# Fitting a helical minibinder to carbon monoxide dehydrogenase

This site on a Chloroflexota carbon monoxide dehydrogenase posed a problem of mixed chemistry. A helix and a neighboring loop presented nonpolar surface beside lysines and aspartates, so a binder had to exclude water from one region while accommodating charges next door. All structures and outcomes here reflect a computational picture of the interface rather than laboratory measurement.

Target sequence: MDITGSQKVKAPRPQVFEALQNPEILKNCIPGCEAAEFVDFPSGRQLKLTVLLNIPGLKGPYTVFLQTGEIVVPSRVVLIAEPTSSLGSVKATCAIDLSDDAEGTNLSYNTHAQLEGKIAATPDMIIKGAVKVALDQFFKNFEKQVSTTRA

Starting binder: SDESYEEFLDLIVEAAKKNPDKKKEYEDYVYKQIKIMINSKGMSKEEKERKLKALIRAFKRIINQ

A model of the two together, with the target as the first chain:
């Protein structure tokens, strides 16, 4: 399934680009995130997140491994998230493109998610709604943290 | 959890309120669910009517924000 959107951020594009890779910012932007730590794998460094979701039908703790995919400095970051729980697994790929505009940066995103296990039986309405709410809240929080004069 | 349909719709309405620049997106989301529910099969007429009323109520709450 695919979810797209955009967010204007009142900050220079290089600043927005760096913020998208800052684990402290990412932790603070993710609803229900309680912990974040780097973990080194042979394939590369990943950010391990502990997220407690409070969404009807999807409640519970999730362990999320977050890593970067394609990067084009300072214009593109692909984030790959692999949440897991007793309900199954999800692989979400969020391609984020940054462009300049008159007041700062326009952030465009396209998220593709694949679900496996019991979680894939969740009604499509709930999954799409939950993902939309999560993405809107994440990027609103992100805009607030980055658009301040201190960024 | 299975009986949390209205609780989930309340979450959607609150998200729309928190994101006024995306109000139209939330309106479209709920409107699409209304259309899907109208054409749905495999549930009782009573359950379908209850869910439609909840969806319509959520839609009105978003529009009136």

Each variant was compared with the working design, the best so far, which was initially the starting binder.

## 1. A15Q+Y26F+Q33L

In the binder's first helix, A15 touched target V133. In its second, Y26 lay against target K132 and hydrogen-bonded to D136, while Q33 met target M125.

With these mutations, predicted affinity fell sharply, and no reliable pose emerged. Losing the tyrosine hydroxyl or crowding the alanine's space may have contributed.

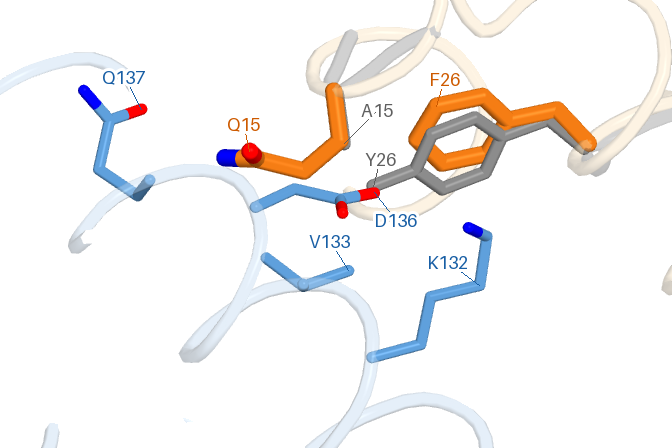
Y26F+A15Q overlaid on the earlier pose near target K132, V133 and D136, with old side chains gray, new ones orange and target residues blue. Here and below, any dashes link polar atoms that lie close in one sampled model; the discussion ignores those that don't recur across predictions.

## 2. E7F+I12L+K18W

Along the binder's first helix, E7 touched target P56, I12 covered target G129, and the K18 backbone hydrogen-bonded to target K140.

The mutations greatly weakened modelled binding and left the binder's placement uncertain. Two large rings may have been hard to accommodate.

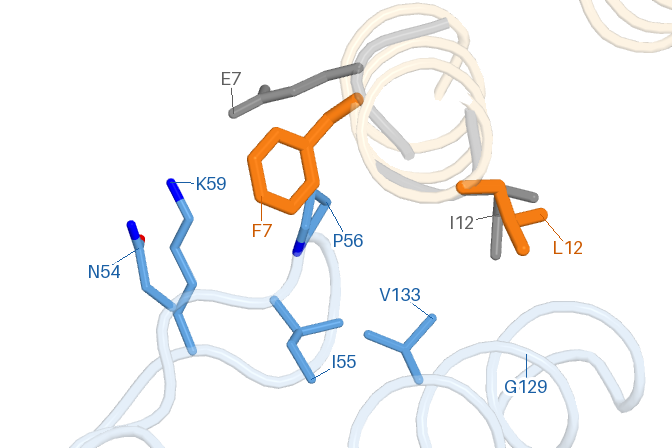
I12L+E7F overlaid on the earlier pose near target P56, K59 and G129.

## 3. Y5F+E25L+Q33T

Binder Y5 and Q33 met target M125 from different helices, while binder E25 formed a salt bridge with target K132.

The computed verdict was a severely impaired binder, without a dependable pose. Leucine could not preserve the salt bridge, one plausible cost.

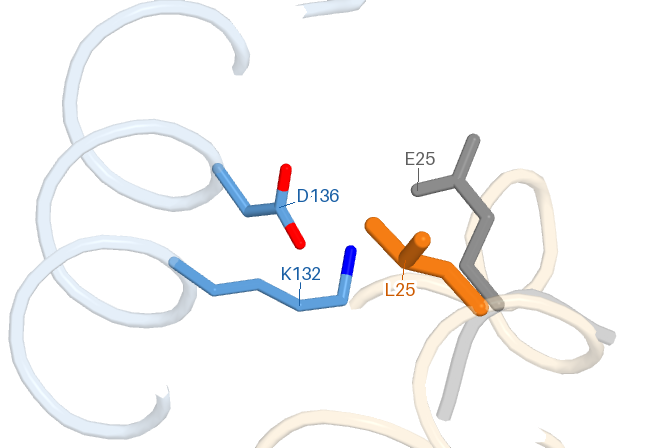
E25L overlaid on the earlier pose near target K132 and D136.

## 4. N19R+Y26H+Q33Y

The binder's loop residue N19 grazed target D136 and K140. Binder Y26 hydrogen-bonded to that aspartate, and Q33 touched target M125.

The prediction was for much weaker binding. No clear arrangement formed, perhaps partly because histidine lacked tyrosine's reach.

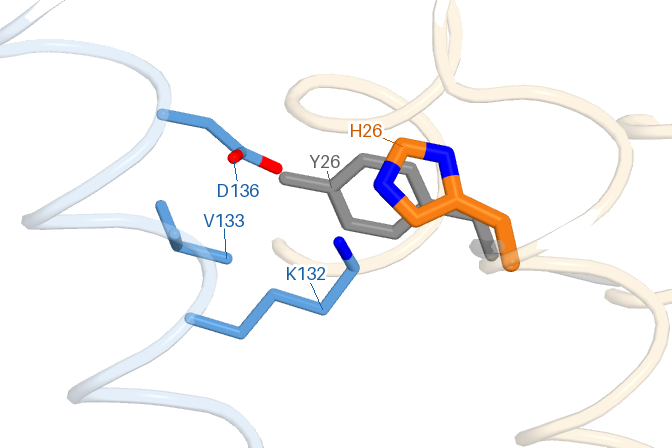
Y26H overlaid on the earlier pose near target K132, V133 and D136.

## 5. K22E+Y29N+Q33M

From the binder's second helix, K22 and Y29 hydrogen-bonded to the target backbone at S6 and M125, respectively. Binder Q33 touched the same methionine.

Once mutated, the binder was expected to hold far more loosely, and its position was unresolved. Glutamate could not replace lysine as a donor, and asparagine was probably too short.

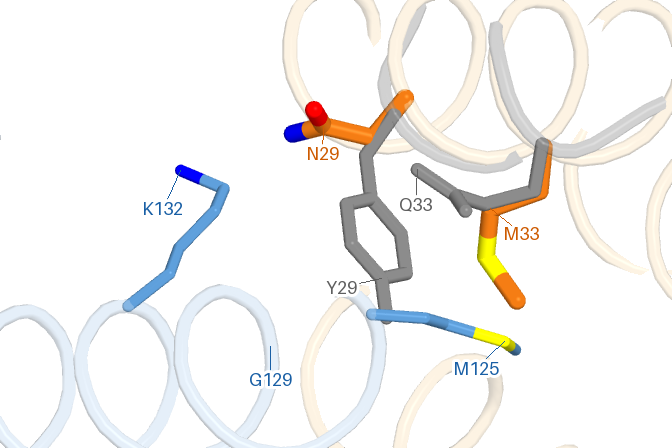
Y29N+Q33M overlaid on the earlier pose near target M125 and G129.

## 6. K18E+N19K+R61K

Binder K18 engaged target K140 through its backbone, N19 brushed the same lysine, and third-helix R61 had no steady target contact.

When these mutations went in, predicted affinity dropped steeply, with no trustworthy pose. Repulsion between binder K19 and target K140 was one possible cause.

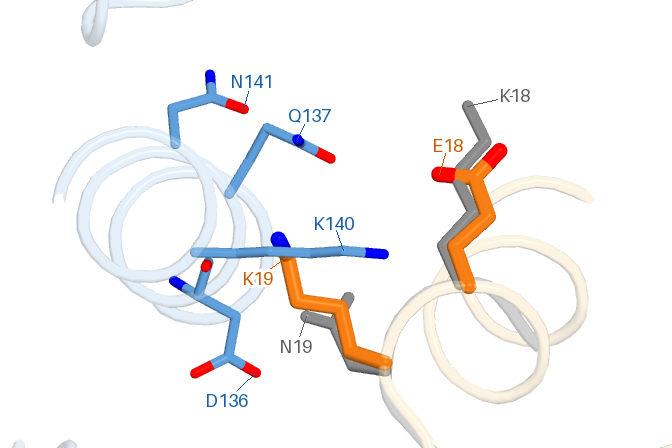
N19K+K18E overlaid on the earlier pose near target D136 and K140.

## 7. F8Q+Y26K+Q33M

Binder F8 spanned target I55, P56, M125, I126 and G129. Binder Y26 lay against target K132 and D136, and Q33 against target M125.

The combination greatly weakened computed binding, and no convincing complex formed. Exchanging two rings for flexible polar chains probably sacrificed packing.

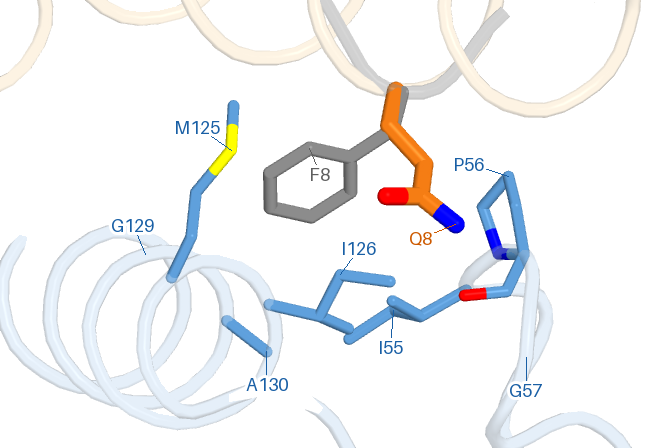
F8Q overlaid on the earlier pose near target I55, M125, I126 and G129.

## 8. F8Y+A15F+E25V

Binder F8 sat between the target's loop and helix, A15 faced target V133, and E25 paired with target K132.

This variant was predicted to be a far poorer binder and could not be placed reliably. A buried hydroxyl, crowding or the lost charge pair could each have been responsible.

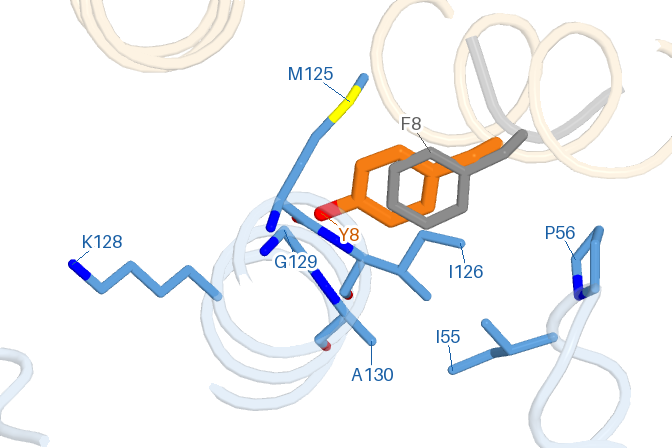
F8Y overlaid on the earlier pose near target I126, G129 and A130.

## 9. E7R+E25Q+L55N

Binder E7 rested on target P56, E25 paired with target K132, and third-helix L55 skimmed target M125.

Binding was forecast to weaken greatly, and the pose was indeterminate. Added positive charge may have suited the target's lysines poorly, or asparagine may have unsettled the binder's fold.

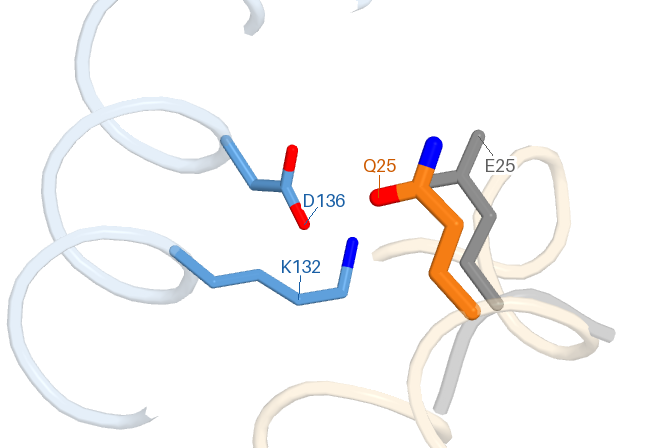
E25Q overlaid on the earlier pose near target K132 and D136.

## 10. K22R+Y29S+Q33D

Binder K22 bonded to the backbone of target S6, Y29 covered target G129, and both Y29 and Q33 engaged target M125.

So altered, the binder held much more loosely in the prediction, with no settled placement. Serine kept a hydroxyl but presumably could not deliver it to the target backbone.

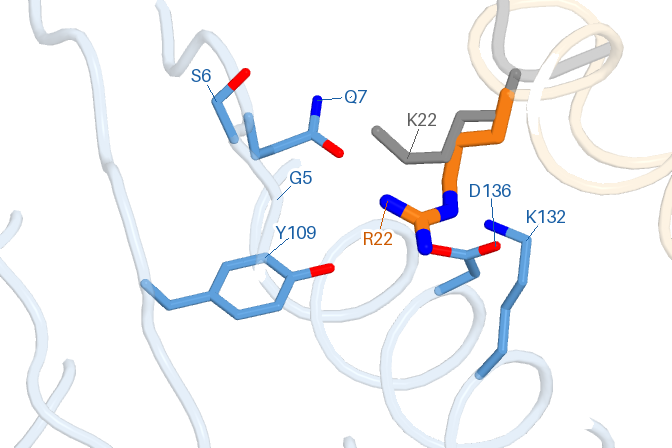
K22R overlaid on the earlier pose near target S6 and D136.

## 11. Y5L+I12Y+K18D

Binder Y5, I12 and K18, all in the first helix, contacted target M125, G129 and K140, respectively.

On mutation, computed affinity fell heavily. No reliable contacts emerged to explain it, although tyrosine may have been too bulky at position 12.

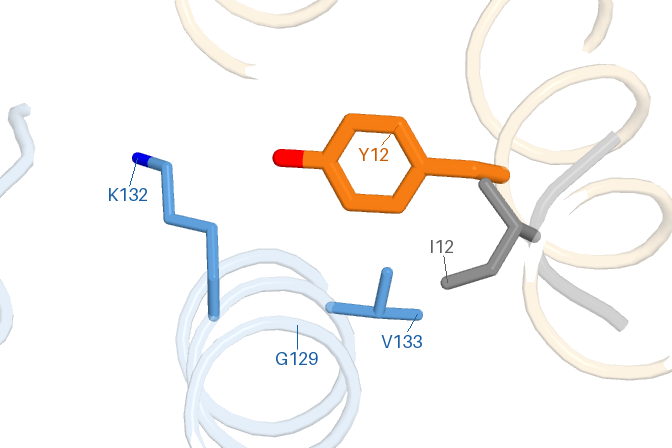
I12Y near target G129, K132 and V133.

## 12. E7Q+I12L+A15G

Binder E7, I12 and A15 rested against target P56, G129 and V133, respectively.

These mutations weakened predicted binding, so the starting binder remained the working design. Q7 and L12 kept their partners, but G15 scarcely reached the valine. Glycine's missing methyl group and low helix propensity offered a likely, though not isolated, explanation.

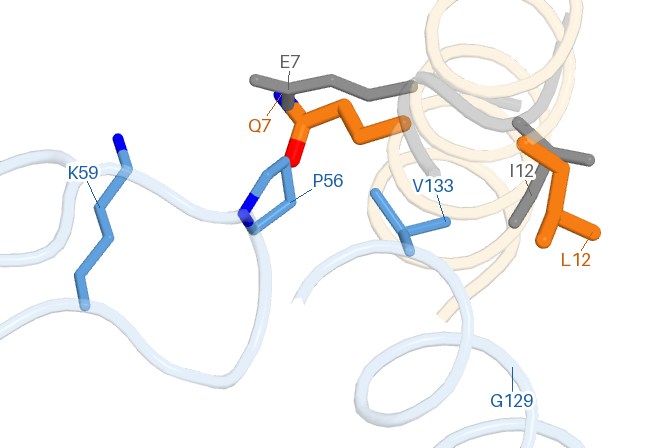
I12L+E7Q near target P56, K59, G129 and V133.

## 13. S4P+L11F+I38R

Binder S4 grazed target P56 and G57, L11 touched target I55 and V133, and I38 had no regular target partner.

The computed verdict was an improved binder, which became the working design. F11 kept leucine's contacts and added target P56, suggesting that a ring better filled the space between loop and helix. P4 and R38 made no steady target contacts, but binder E7 gained a salt bridge to target K59, and Y26 reached target V133. No single mutation could be credited.

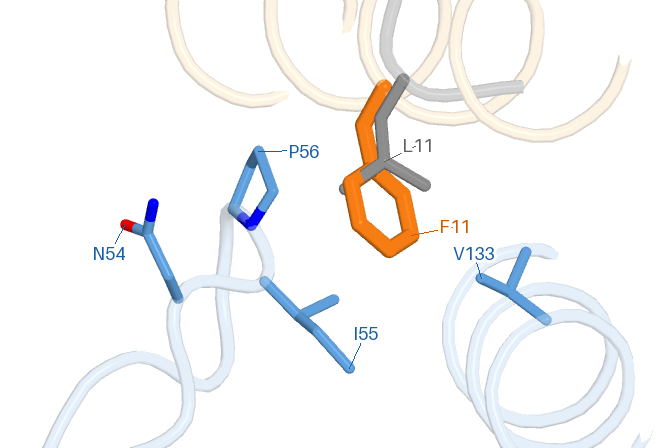
L11F near target I55, P56 and V133.

## 14. N19M+K32E+K51L

Binder N19 only brushed target D136 and K140, K32 sat near the like-charged target K128, and K51 lay off the interface.

The prediction was for stronger binding, and all three mutations joined the working design. M19 lay along target D136, Q137 and K140, plausibly exploiting the carbon portions of these polar residues. Neither E32 nor L51 held a target contact, but removing the lysine repulsion may also have helped.

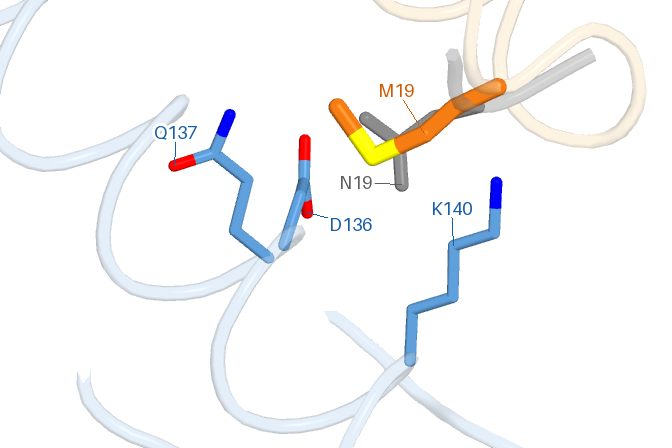
N19M near target D136, Q137 and K140.

## 15. F8H+I12F+Q33H

Binder F8 now touched target I55, M125, I126, G129 and A130. Binder I12 shared the glycine, and Q33 the methionine.

With these replacements, the binder was expected to hold more loosely, and they were dropped. F12 added target V133 and H33 retained target M125, but H8 lost target I55 and M125. The smaller, more polar imidazole probably suited that nonpolar patch less well.

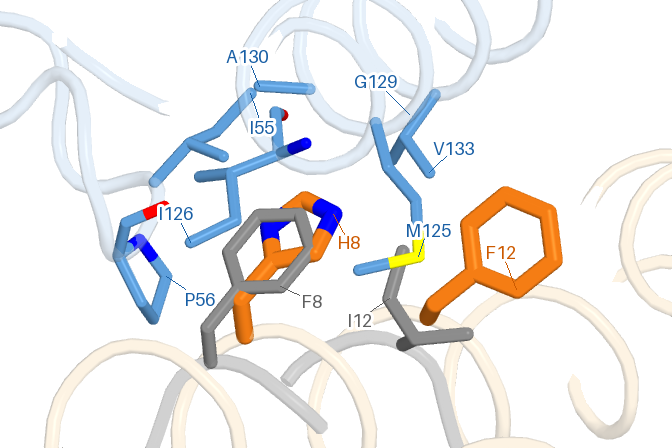
F8H+I12F near target I55, M125, G129 and V133.

## 16. V13A+K18E+M43K

Binder V13 and loop residue M43 lacked steady target contacts, while the K18 backbone bonded to target K140.

When these mutations were introduced, predicted affinity rose, and all three were carried forward. E18 lost the hydrogen bond and merely grazed target Q137, while A13 and K43 stayed off the interface.

Elsewhere, binder F11 gained target A130, I12 shifted from target G129 to V133, and binder Y29 added a hydrogen bond to that glycine's backbone. Binder F8 and Y26 lost some packing. A subtle reseating may have helped, but the mutated residues' own contacts did not explain the gain.

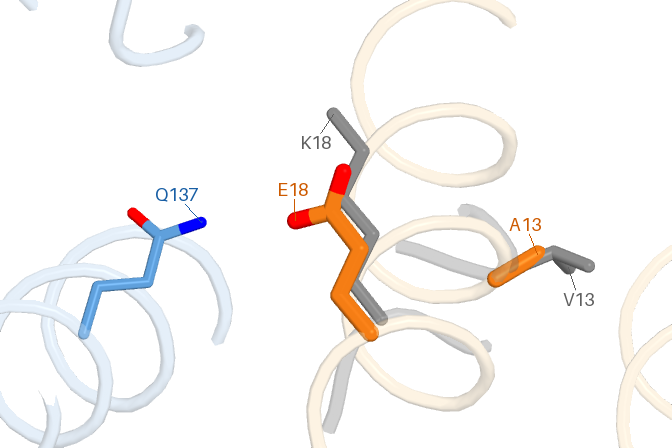
K18E+V13A shown with target Q137.

## 17. Y5L+E18D+Y29T

Binder Y5 covered target P123, M125 and I126, E18 grazed target Q137, and Y29 hydrogen-bonded to the target backbone at M125 and G129.

The mutations greatly weakened modelled binding and were discarded. L5 retained only target I126, and T29 lost contact, although D18 recovered the backbone bond to target K140. Losing the tyrosines' reach and surface probably outweighed that recovery.

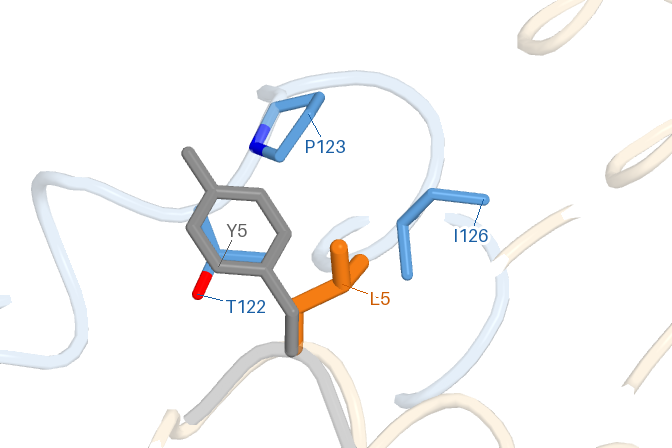
Y5L near target P123 and I126, with the old binder overlaid on the new pose.

## 18. F8L+F11M+Q33V

Binder F8 lay on target M125, I126, G129 and A130, F11 on target P56, A130 and V133, and Q33 on target M125.

The predicted verdict was a severely impaired binder, and the working design stood. The pose changed, and none of the new residues held a target contact. Hydrophobicity alone apparently could not substitute for the original shapes.

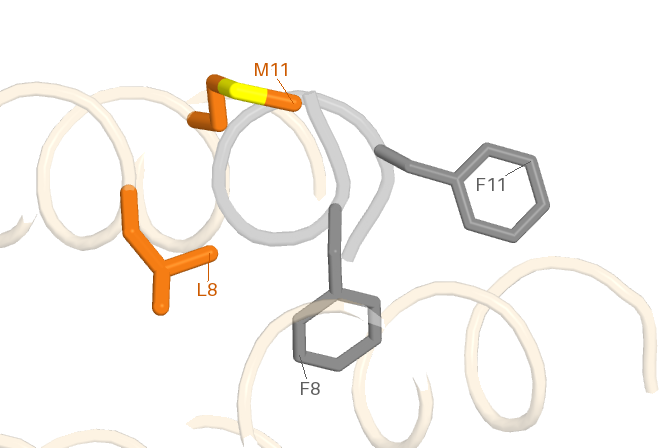
F11M+F8L, with the old binder overlaid on the new pose and no target residue close enough to draw.

## What the target favored

Design 16 was the best overall, with a confidently modelled interface and far better predicted binding than the start. It carried S4P+L11F+V13A+K18E+N19M+K32E+I38R+M43K+K51L.

Final binder: SDEPYEEFLDFIAEAAKEMPDKKKEYEDYVYEQIKIMRNSKGKSKEEKERLLKALIRAFKRIINQ

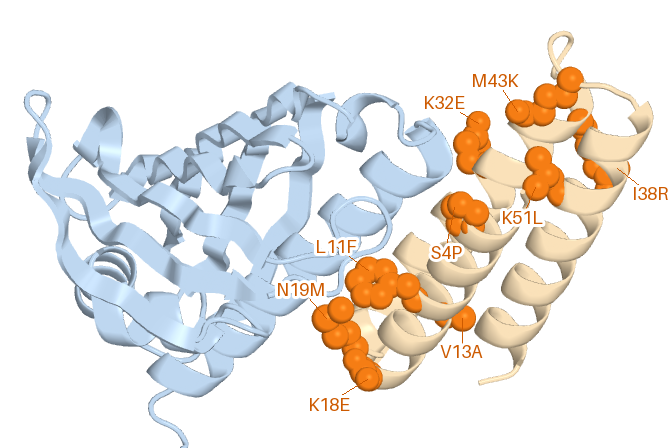
The final complex, with the target pale blue, the binder pale orange and side chains differing from the start as orange spheres.

The predictions favored aromatic rings at binder positions 5, 8 and 11, covering the target's nonpolar surface from P123 to V133 and its loop at P56. Binder I12 and the small A15 fitted against target V133, while binder Q33 and L55 flanked target M125. Tyrosines at binder positions 26 and 29 combined packing with hydrogen bonds to target D136 and the target backbone, respectively.

At the rim, the favored design placed acidic E7 and E25 opposite target K59 and K132, the donor K22 near target S6, and flexible, nonpolar M19 along target D136, Q137 and K140. It also avoided a lysine facing target K128.

The predictions disfavored combinations that shrank the rings, made position 8 more polar, replaced I12 or A15, or removed the acid at position 7 or 25. Because mutations always came in groups, these preferences remain inferences about each position's part.